The target is 8-oxo-dGTP diphosphatase from a bacterium, an enzyme that clears an oxidized, mutation-causing nucleotide from the cell's DNA precursors. The sequence used here may be one domain of it.

The target's sequence: MIHVSAAIIKKETGEILICQRGAGGVCEYLWEFPGGKLEPGETSEECLLRECREELGIEIMVQELFAQTTYAYPEITIAFSFFRAKLIQGEPKAEVHESIKWVLPVELKFYEFCPADVAVVERLLVNQ

The binder is a nanobody, a single antibody domain that holds its target mainly through three loops, CDR1 to CDR3. Its residues are numbered straight along the chain.

The nanobody's starting sequence: QVQLQESGGGLVQAGGSLRLSCAVSGSDVSSLILGWYRQAPGKQREFVASITRLGYTNYRDSVKGRFTISRDNAKNTVYLQMNSLKPEDTAVYYCNAILSIETDTITAYGYWGQGTQVTVSS

Here is the predicted structure of the unmutated complex.
């Protein structure tokens, strides 16, 4: 089973960071919350700090677990953990993503998300 | 446990129409986030359409205006109406469902059907 951590990163304006995947793959051009696979021995928090630095060039403060999702594909199961987070320092840059945006929670409904993120998005729309 | 069974695939001429159905058991469609994905030979599975519990729909750009996702709560079924079909729409189409269980946190599970073949000939 693969473990992935993702961060729902909020800045002072209340906007949430969303990232668009590039060409190729199951989620081509779909939107997601930033994160990645846990490395051996890594906690979810360590993973998110590392991934945010590597992919976006930012520092975050990881807060509480918001959601866990599990996708059981025929050959592989992927477990996702979504954490709320605050932007501490830096401006995110699309170093590996097709695009990135800061959006208000109510605006999330206008973006097409990867399957793993859709339940999280729907919850954010209801319980901002 | 949620189970999904697709039907309605087949061979159709370019410009034609098909309606795919996905019968759902183990949960009400009104409680699920539902979607359609497709996979052509040698390619990765790609998003086609989705409908949330709140009723918001989303579509892959290449199918907007031609495909419509809908659900029928009474029949516990989700549909994909495909109009103006093109050869590039040829693929196995998979139904997807996401069951969300609410506690102090959200726990969600994704389910897939076995797929139905759609072939569009020129």
């Amino acid at each position: 089973m693969i473990h992935v951590s993702a961060a729902i990163i909020k800045k002072e304006t209340g906007e949430i960071l969303i990232c668009q995947r590039g060409a190729g793959g199951v989620c081509e051009y779909l939107w997601e919350f930033p994160g990645g696979k846990l490395e051996p021995g890594e906690t979810s928090e360590e993973c998110l700090l590392r991934e945010c630095r590597e992919e976006l060039g930012i520092e975050i403060m990881v807060q509480e677990l918001f959601a866990q999702t599990t996708y059981a594909y025929p050959e592989i199961t992927i477990a996702f953990s979504f954490f709320r987070a605050k932007l501490i320092q830096g401006e995110p840059k699309a170093e590996v993503h097709e695009s990135i945006k800061w959006v208000l929670p109510v605006e999330l409904k206008f973006y097409e998300f990867c399957p793993a993120d859709v339940a999280v998005v729907e919850r954010l729309l209801v319980n901002q | 446990q949620v189970q999904l069974q697709e039907s309605g695939g087949g061979l159709v001429q370019a410009g034609g129409s098909l309606r795919l159905s996905c019968a759902v058991s183990g949960s009400d469609v009104s409680s699920l986030i539902l979607g359609w994905y497709r996979q052509a030979p040698g390619k990765q599975r790609e998003f086609v359409a989705s409908i949330t519990r709140l009723g918001y729909t989303n579509y892959r750009d290449s199918v907007k205006g031609r495909f419509t996702i809908s659900r029928d709560n009474a029949k516990n079924t989700v549909y994909l109406q495909m109009n103006s079909l093109k050869p590039e729409d040829t693929a196995v189409y998979y139904c997807n469902a996401i069951l969300s269980i609410e506690t102090d946190t959200i726990t969600a599970y994704g389910y897939w059907g076995q797929g139905t073949q759609v072939t569009v000939s020129s």

The site combines a helical face (Pro115, Val118, Ala119, Glu122, Arg123), a strand from Gln68 to Ala72, and nearby loops around Gly25 and Glu112. In the starting model, CDR3 runs along the target strand and exchanges backbone hydrogen bonds with it, while CDR1 and CDR2 cover the helices. The structures and the verdicts on binding all come from computation; nothing here has been tested at the bench.

Each variant is compared with the reference, meaning the best design so far.

## Leucine 33, glutamate 56, serine 102

The first variant puts leucine in place of Ile33, glutamate in place of Tyr56 and serine in place of Glu102. In the nanobody, Ile33 (CDR1) sits against the target's Val118, Ala119 and Glu122. Tyr56 (CDR2) lies on Lys109, and Glu102 (CDR3) forms a salt bridge with Arg123.

The predicted effect of this trio on binding is strongly detrimental, so the starting design remains the reference. The model finds no reliable placement for the variant, leaving no new contacts to read. Losing the charge opposite Arg123 may contribute, but the three changes can't be separated.

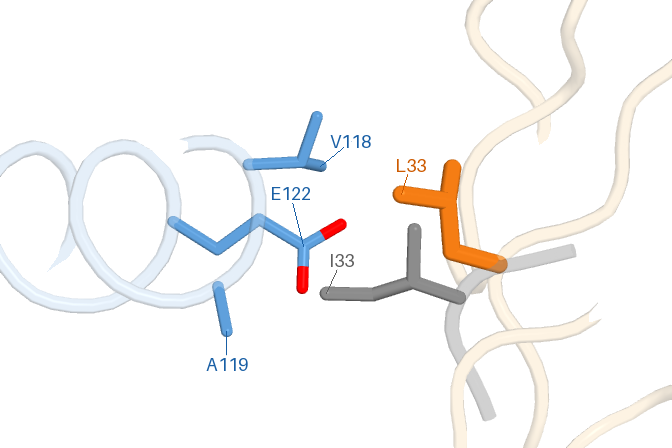
Leucine in place of the nanobody's Ile33, with the old side chain in gray, the new one in orange and the target's Val118, Ala119 and Glu122 in blue. The close-ups each come from a single predicted structure, whose polar contacts are dashed; a bond that most other predictions lack is treated as absent in the text.

## Methionine 53, leucine 56

Both changes fall in CDR2: methionine in place of Arg53 and leucine in place of Tyr56. Arg53 rests on the target's Glu122, pairs with its charge and adds a backbone hydrogen bond to it. Tyr56 again covers Lys109.

When the two changes are modeled together, the complex with the target is destabilized, a plain loss rather than a large one. The reference stands. No dependable pose emerges, but methionine has no charge to offer Glu122, which probably counts against it.

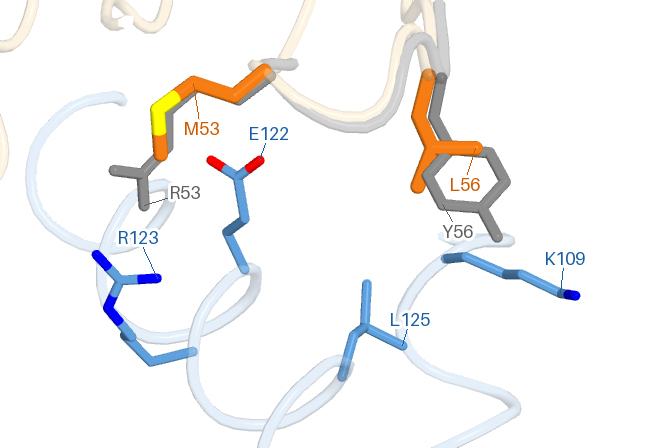
Methionine in place of Arg53 and leucine in place of Tyr56, near the target's Lys109, Glu122, Arg123 and Leu125.

## Asparagine 33, glutamate 58, arginine 98

This variant has asparagine in place of Ile33, glutamate in place of Asn58 and arginine in place of Ile98. Ile33 touches Val118, Ala119 and Glu122 on the target's helix. Asn58 (CDR2) sits against Glu112, and Ile98 (CDR3) against Tyr71 and Pro115.

Together these changes probably impair binding, and the predicted loss is large. The reference is unchanged, and the variant's own contacts can't be trusted. Two greasy side chains give way to polar or charged ones, and a negative charge arrives near Glu112; any of these could hurt.

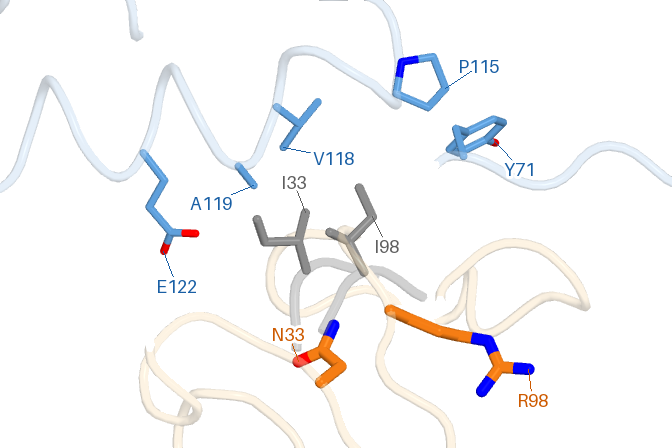
Asparagine in place of Ile33 and arginine in place of Ile98, with the target's Tyr71, Pro115, Val118, Ala119 and Glu122.

## Glutamine 53, lysine 110

Here glutamine takes the place of Arg53 and lysine the place of Gly110. Arg53 has its salt bridge and backbone hydrogen bond with the target's Glu122. Gly110, late in CDR3, exchanges backbone hydrogen bonds with Thr70 on the target strand.

The effect of the pair on binding is predicted to be heavily detrimental, and the reference carries on. The model doesn't settle on an arrangement. Glutamine is polar but uncharged, so the salt bridge can't form; how much Lys110 adds to the damage is unknown.

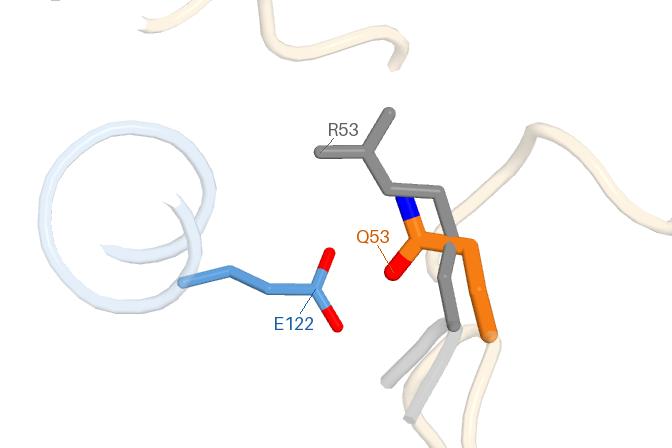
Glutamine in place of Arg53 beside the target's Glu122, with the variant laid onto the earlier design's pose.

## Valine 105

A single change in CDR3 puts valine in place of Thr105. The threonine lies against Phe66, a bulky hydrophobic residue of the target.

When valine is modeled here, the complex with the target is stabilized by a plain margin, and this variant becomes the reference. Val105 now touches Leu65, Phe66 and Ala67. The two side chains are close in size, so the likely gain is in polarity: valine has no hydroxyl to bury against hydrophobic neighbors.

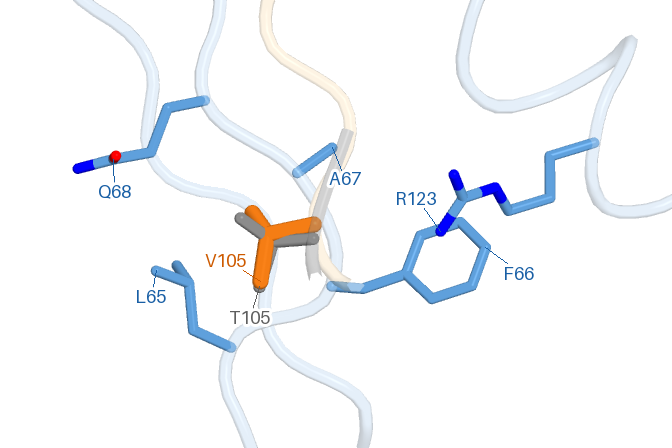
Valine in place of Thr105, with the target's Leu65, Phe66, Ala67, Gln68 and Arg123.

## Valine 98, asparagine 100

Two more CDR3 changes follow: valine in place of Ile98 and asparagine in place of Ser100. Ile98 sits against the target's Tyr71 and Pro115, while Ser100 only grazes Ala119.

The pair probably impairs binding, a plain loss by prediction, and the Val105 design stays the reference. Val98 keeps Tyr71 but no longer reaches Pro115. Asn100 has only slight contact with Ala119 and Glu122. Elsewhere, the nanobody's Arg45 gains a backbone hydrogen bond with Val26. The shorter valine probably fills less of the space near Pro115, though Asn100 may share the blame.

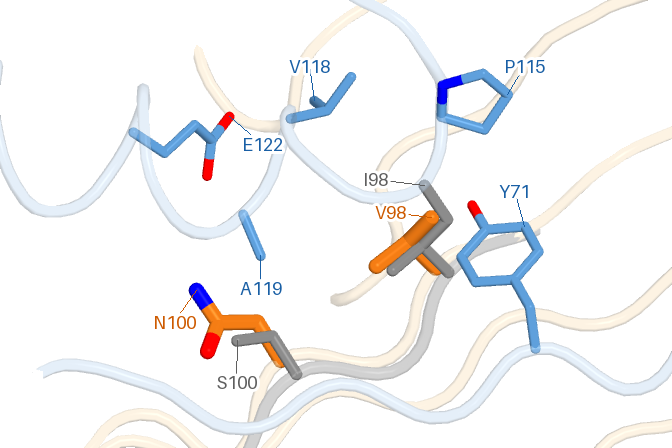
Valine in place of Ile98 and asparagine in place of Ser100, near the target's Tyr71, Pro115, Val118, Ala119 and Glu122.

## Proline 33

Proline replaces Ile33 in CDR1, with nothing else altered. The isoleucine still lies against Val118, Ala119 and Glu122 of the target.

The predicted effect of this one change on binding is severely detrimental, and the reference is kept. No trustworthy pose is available. Proline is hydrophobic too, so greasiness alone is evidently not enough; its rigid ring, which restricts the backbone, is a likely culprit.

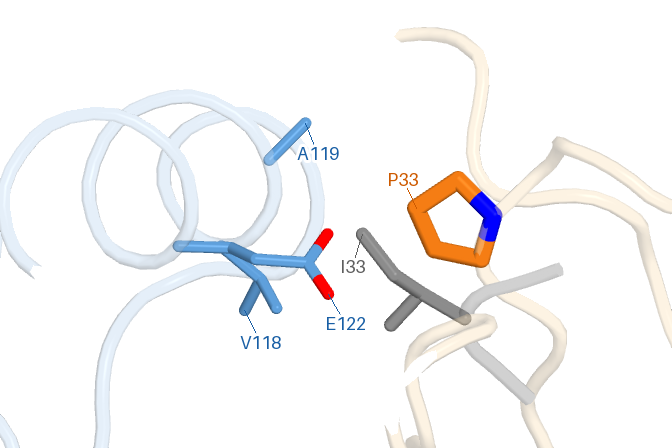
Proline in place of Ile33, with the target's Val118, Ala119 and Glu122.

## Leucine 56, valine 98, proline 108

This variant combines leucine in place of Tyr56, valine in place of Ile98 and proline in place of Ala108. In the reference, Tyr56 covers Lys109 and Leu125, and Ile98 meets Tyr71 and Pro115. Ala108 touches Thr69 and exchanges backbone hydrogen bonds with Gln68 and Thr70 of the target.

When all three are modeled, the complex is strongly destabilized, and the reference doesn't move. The new interface is too uncertain to describe. Proline lacks the backbone N-H that such hydrogen bonding uses, so Pro108 is a plausible main cause, but the set doesn't isolate it.

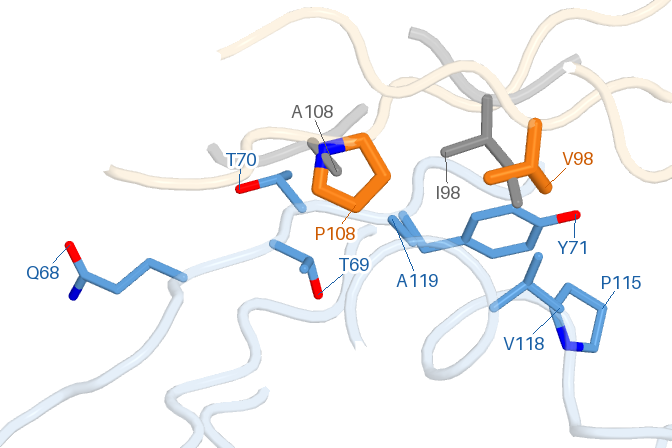
Valine in place of Ile98 and proline in place of Ala108, with the target's Gln68, Thr69, Thr70, Tyr71, Pro115, Val118 and Ala119.

## Aspartate 110

Aspartate alone takes the place of Gly110, the CDR3 glycine whose backbone bonds with that of the target's Thr70.

Aspartate here probably impairs binding, with a large predicted loss, so the reference holds. The model offers no firm placement. Glycine has no side chain, and adding a charged one beside the strand probably disturbs the close backbone contact.

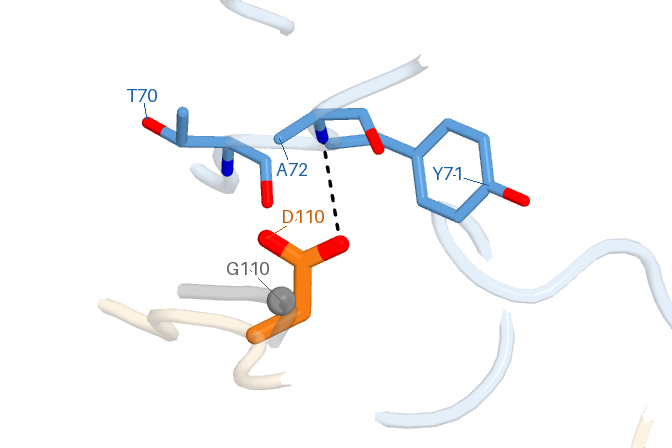
Aspartate in place of Gly110, near the target's Thr70, Tyr71 and Ala72.

## Tyrosine 53, isoleucine 100, histidine 109

The changes are tyrosine in place of Arg53, isoleucine in place of Ser100 and histidine in place of Tyr109. Arg53 holds Glu122 by charge and by a backbone hydrogen bond. Ser100 makes slight contact with the target's Ala119, and Tyr109 with Thr70.

The combined effect on binding is predicted to be very detrimental, and the reference survives. There is no clear pose to explain it. Tyrosine is large but uncharged, so it can't replace arginine's salt bridge; the parts played by Ile100 and His109 remain open.

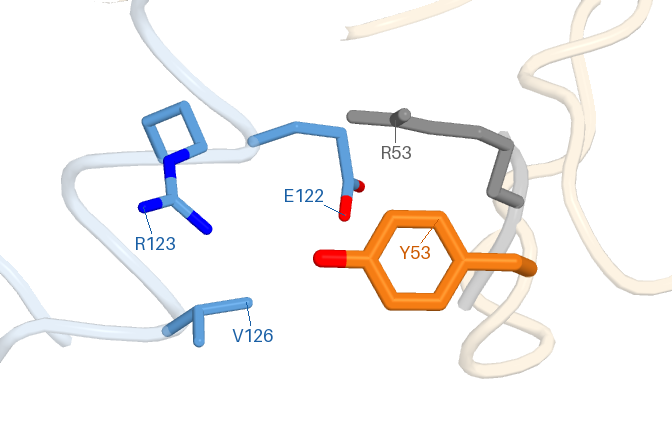
Tyrosine in place of Arg53, with the target's Glu122, Arg123 and Val126.

## Phenylalanine 102, aspartate 105, serine 108

Three CDR3 positions change: phenylalanine in place of Glu102, aspartate in place of Val105 and serine in place of Ala108. Glu102 pairs with the target's Arg123. Val105 nestles against Leu65, Phe66 and Ala67, and Ala108 shares backbone hydrogen bonds with Gln68 and Thr70.

When the three are modeled together, the complex is greatly destabilized, leaving the reference in place. The variant's position on the target is unresolved. A likely problem is Asp105, which would bring a charge to a hydrophobic patch, though the other changes may matter as well.

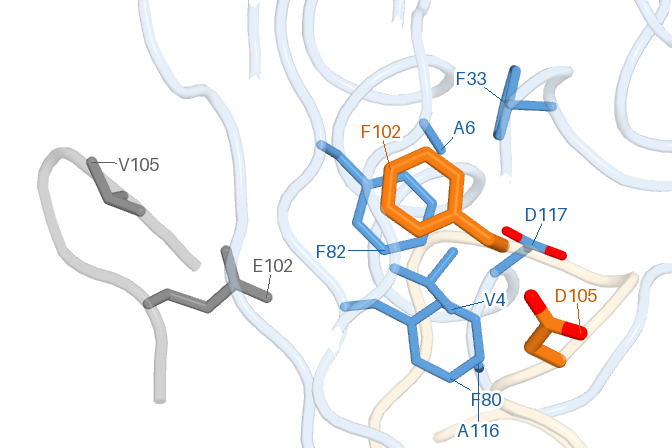
Phenylalanine in place of Glu102 and aspartate in place of Val105, laid onto the earlier design's pose, with the target's Val4, Ala6, Phe33, Phe80, Phe82, Ala116 and Asp117.

## Valine 33, glutamine 107, leucine 108

Now valine replaces Ile33, glutamine replaces Thr107 and leucine replaces Ala108. Ile33 touches Val118, Ala119 and Glu122; Thr107 brushes Gln68; Ala108 meets Thr69 and shares backbone hydrogen bonds with Gln68 and Thr70.

Together the changes probably improve binding, and the predicted gain is large. This variant becomes the reference. Leu108 reaches Tyr71 and Ala116, and its backbone partners are now Thr70 and Ala72. Val33 keeps only Val118, and Gln107 lightly meets Thr70. Asn58 gains a side-chain hydrogen bond to the backbone of Lys109 and contact with Tyr111, while Val105 reaches Gln68. There are costs: Tyr37 leaves Pro115, Ile98 leaves Tyr71, and Thr103 loses its backbone hydrogen bond to Arg123. Leucine's larger hydrophobic surface probably helps, but the gain belongs to the set.

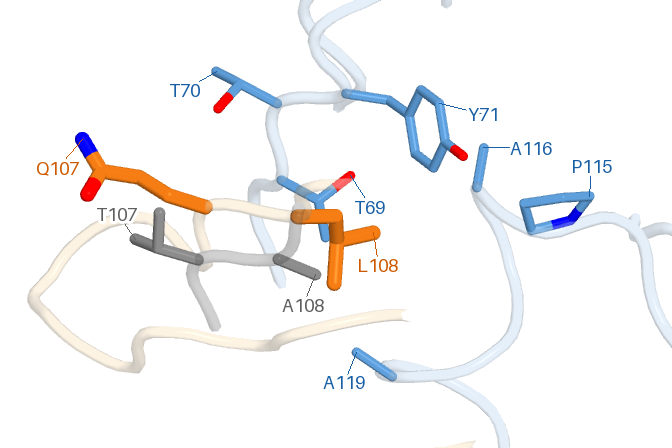
Glutamine in place of Thr107 and leucine in place of Ala108, with the old binder laid onto the new pose and the target's Thr69, Thr70, Tyr71, Pro115, Ala116 and Ala119.

## Aspartate 50, proline 53

In CDR2, aspartate takes the place of Ser50 and proline the place of Arg53. Ser50 hydrogen-bonds to the target's Glu112, and Arg53 keeps its salt bridge with Glu122.

The predicted effect on binding is markedly detrimental, and the reference remains. The new contacts can't be read with confidence. Both changes worsen the charge balance: Asp50 would face a like charge at Glu112, and Pro53 leaves Glu122 without its partner.

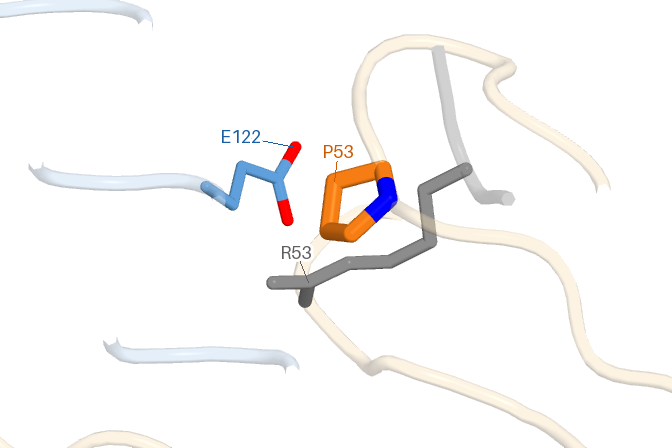
Proline in place of Arg53, beside the target's Glu122.

## Valine 34, methionine 100

This variant has valine in place of Leu34 (CDR1) and methionine in place of Ser100 (CDR3). Leu34 has no lasting contact with the target, and Ser100 only skims Ala119.

When both are modeled, the complex with the target is stabilized, a plain gain, and the variant becomes the reference. Met100 now lies against Val118 and Ala119, while Val34 still makes no steady contact. Glu102 comes near Glu122, a like charge that is unlikely to help. Methionine's longer, hydrophobic side chain suits this part of the helix and probably accounts for some of the gain; Val34's share is unknown.

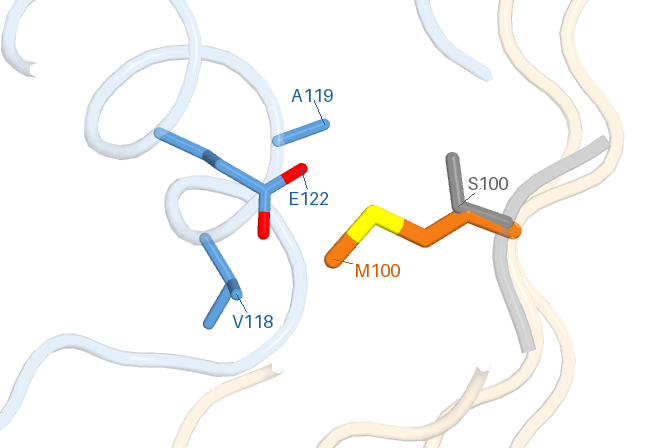
Methionine in place of Ser100, with the target's Val118, Ala119 and Glu122.

## Glutamine 56, threonine 105

Glutamine replaces Tyr56, and threonine returns in place of Val105. Tyr56 covers the target's Lys109 and Leu125, and Val105 now sits against Gln68 and Thr69.

The two changes probably impair binding, with a large predicted loss, and the reference is retained. No convincing pose comes out. Glutamine gives up tyrosine's aromatic ring, and threonine is the more polar choice at 105, where valine alone fared better earlier. The pair doesn't show which matters more.

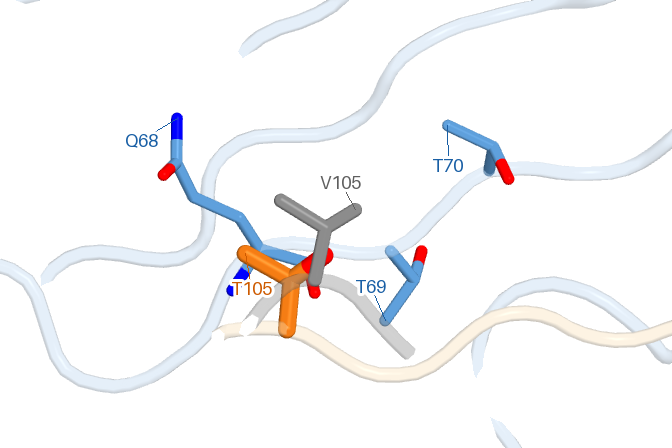
Threonine in place of Val105, laid onto the earlier design's pose, with the target's Gln68, Thr69 and Thr70.

## Arginine 50, phenylalanine 108

Arginine takes the place of Ser50 and phenylalanine the place of Leu108. Ser50 hydrogen-bonds to Glu112. Leu108 touches Tyr71 and Ala116 and shares backbone hydrogen bonds with Thr70 and Ala72.

The effect on binding is predicted to be profoundly detrimental, so the reference stays. The binder shifts on the target. Arg50 hydrogen-bonds to the backbone of Phe113 and touches Val118. Phe108 meets Ala67, Thr69, Ala119 and Val120, with backbone hydrogen bonds to Gln68, Thr69 and Thr70. Tyr37 regains Pro115, Gln44 gains Gly25, and Arg53 regains its backbone hydrogen bond to Glu122. Asn58 loses Tyr111, Met100 loses Val118, and Glu102 moves away from Glu122. With so many contacts gained, the list doesn't explain the size of the loss; phenylalanine's bulk may force the shift.

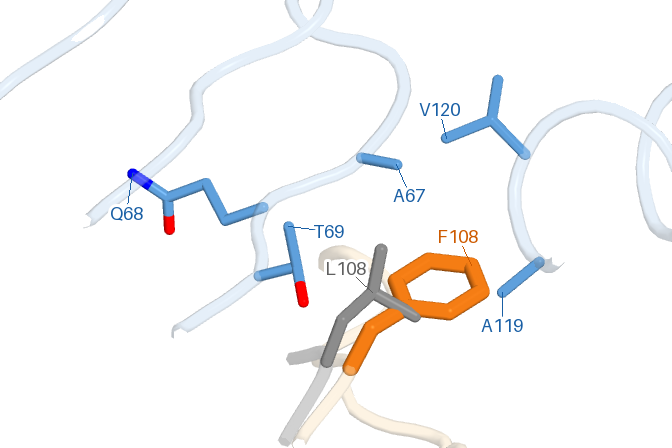
Phenylalanine in place of Leu108, with the old binder laid onto the new pose and the target's Ala67, Gln68, Thr69, Ala119 and Val120.

## Glycine 50, glycine 98

Glycine replaces both Ser50 and Ile98. The serine hydrogen-bonds to the target's Glu112, and the isoleucine rests on Pro115.

When both glycines are modeled, the complex is severely destabilized, and the reference is again unchanged. The model can't place the variant reliably. Glycine offers no side chain for either contact, which is probably part of the loss, and it may also loosen the loops.

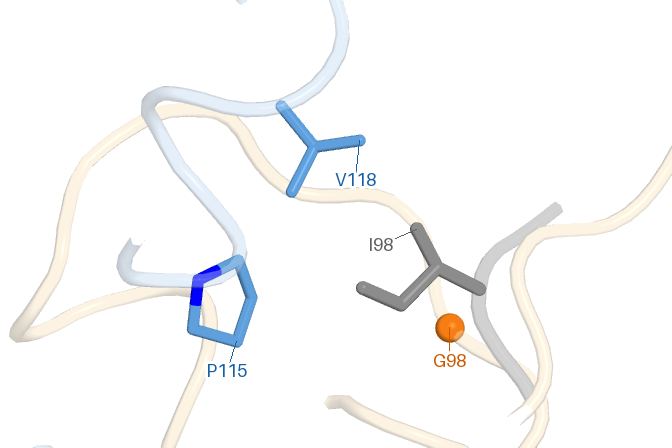
Glycine in place of Ile98, laid onto the earlier design's pose, with the target's Pro115 and Val118.

## The best design and what the target wants

The best design is the one carrying Val33, Val34, Met100, Val105, Gln107 and Leu108. It is predicted to bind far better than the starting nanobody, and its modeled interface is confident.

The final sequence: QVQLQESGGGLVQAGGSLRLSCAVSGSDVSSLVVGWYRQAPGKQREFVASITRLGYTNYRDSVKGRFTISRDNAKNTVYLQMNSLKPEDTAVYYCNAILMIETDVIQLYGYWGQGTQVTVSS

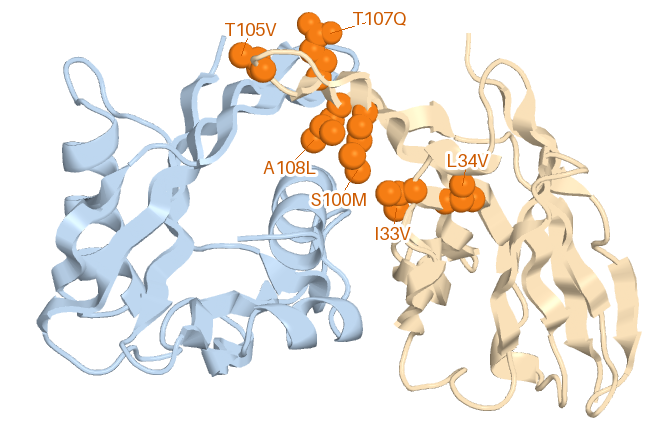
The whole final complex, with the target in pale blue, the binder in pale orange and the side chains that differ from the start as orange spheres.

The predictions favor a binder whose CDR3 lines up with the target strand from Gln68 to Ala72. In the best design, Ile106 and Leu108 share backbone hydrogen bonds with it. Position 108 favors a medium-sized hydrophobic side chain: leucine belongs to the largest gain, while proline, serine and phenylalanine all appear in losing sets. Position 105 favors valine, the clearest lesson because that change was tried alone. Gly110 is best left bare, since aspartate alone is costly and lysine appears in another loss.

Against the helices, methionine at 100 and isoleucine at 98 supply hydrophobic contact. Position 33 accepts valine within a winning set, but proline alone is harmful. In CDR2, Arg53 answers the negative charge of Glu122, and every variant that replaces it does worse, though always alongside other changes. The same caution applies to Tyr56 over Lys109 and Leu125, and to Ser50 beside Glu112.

What to avoid, then, is proline or bulk where the strand needs close backbone contact, charge in the hydrophobic patches, and new negative charge near Glu112 or Glu122. Glu102, now close to Glu122, is a remaining weak point, but neither serine nor phenylalanine there came with a gain. Contact counts alone are a poor guide, as the Phe108 variant shows.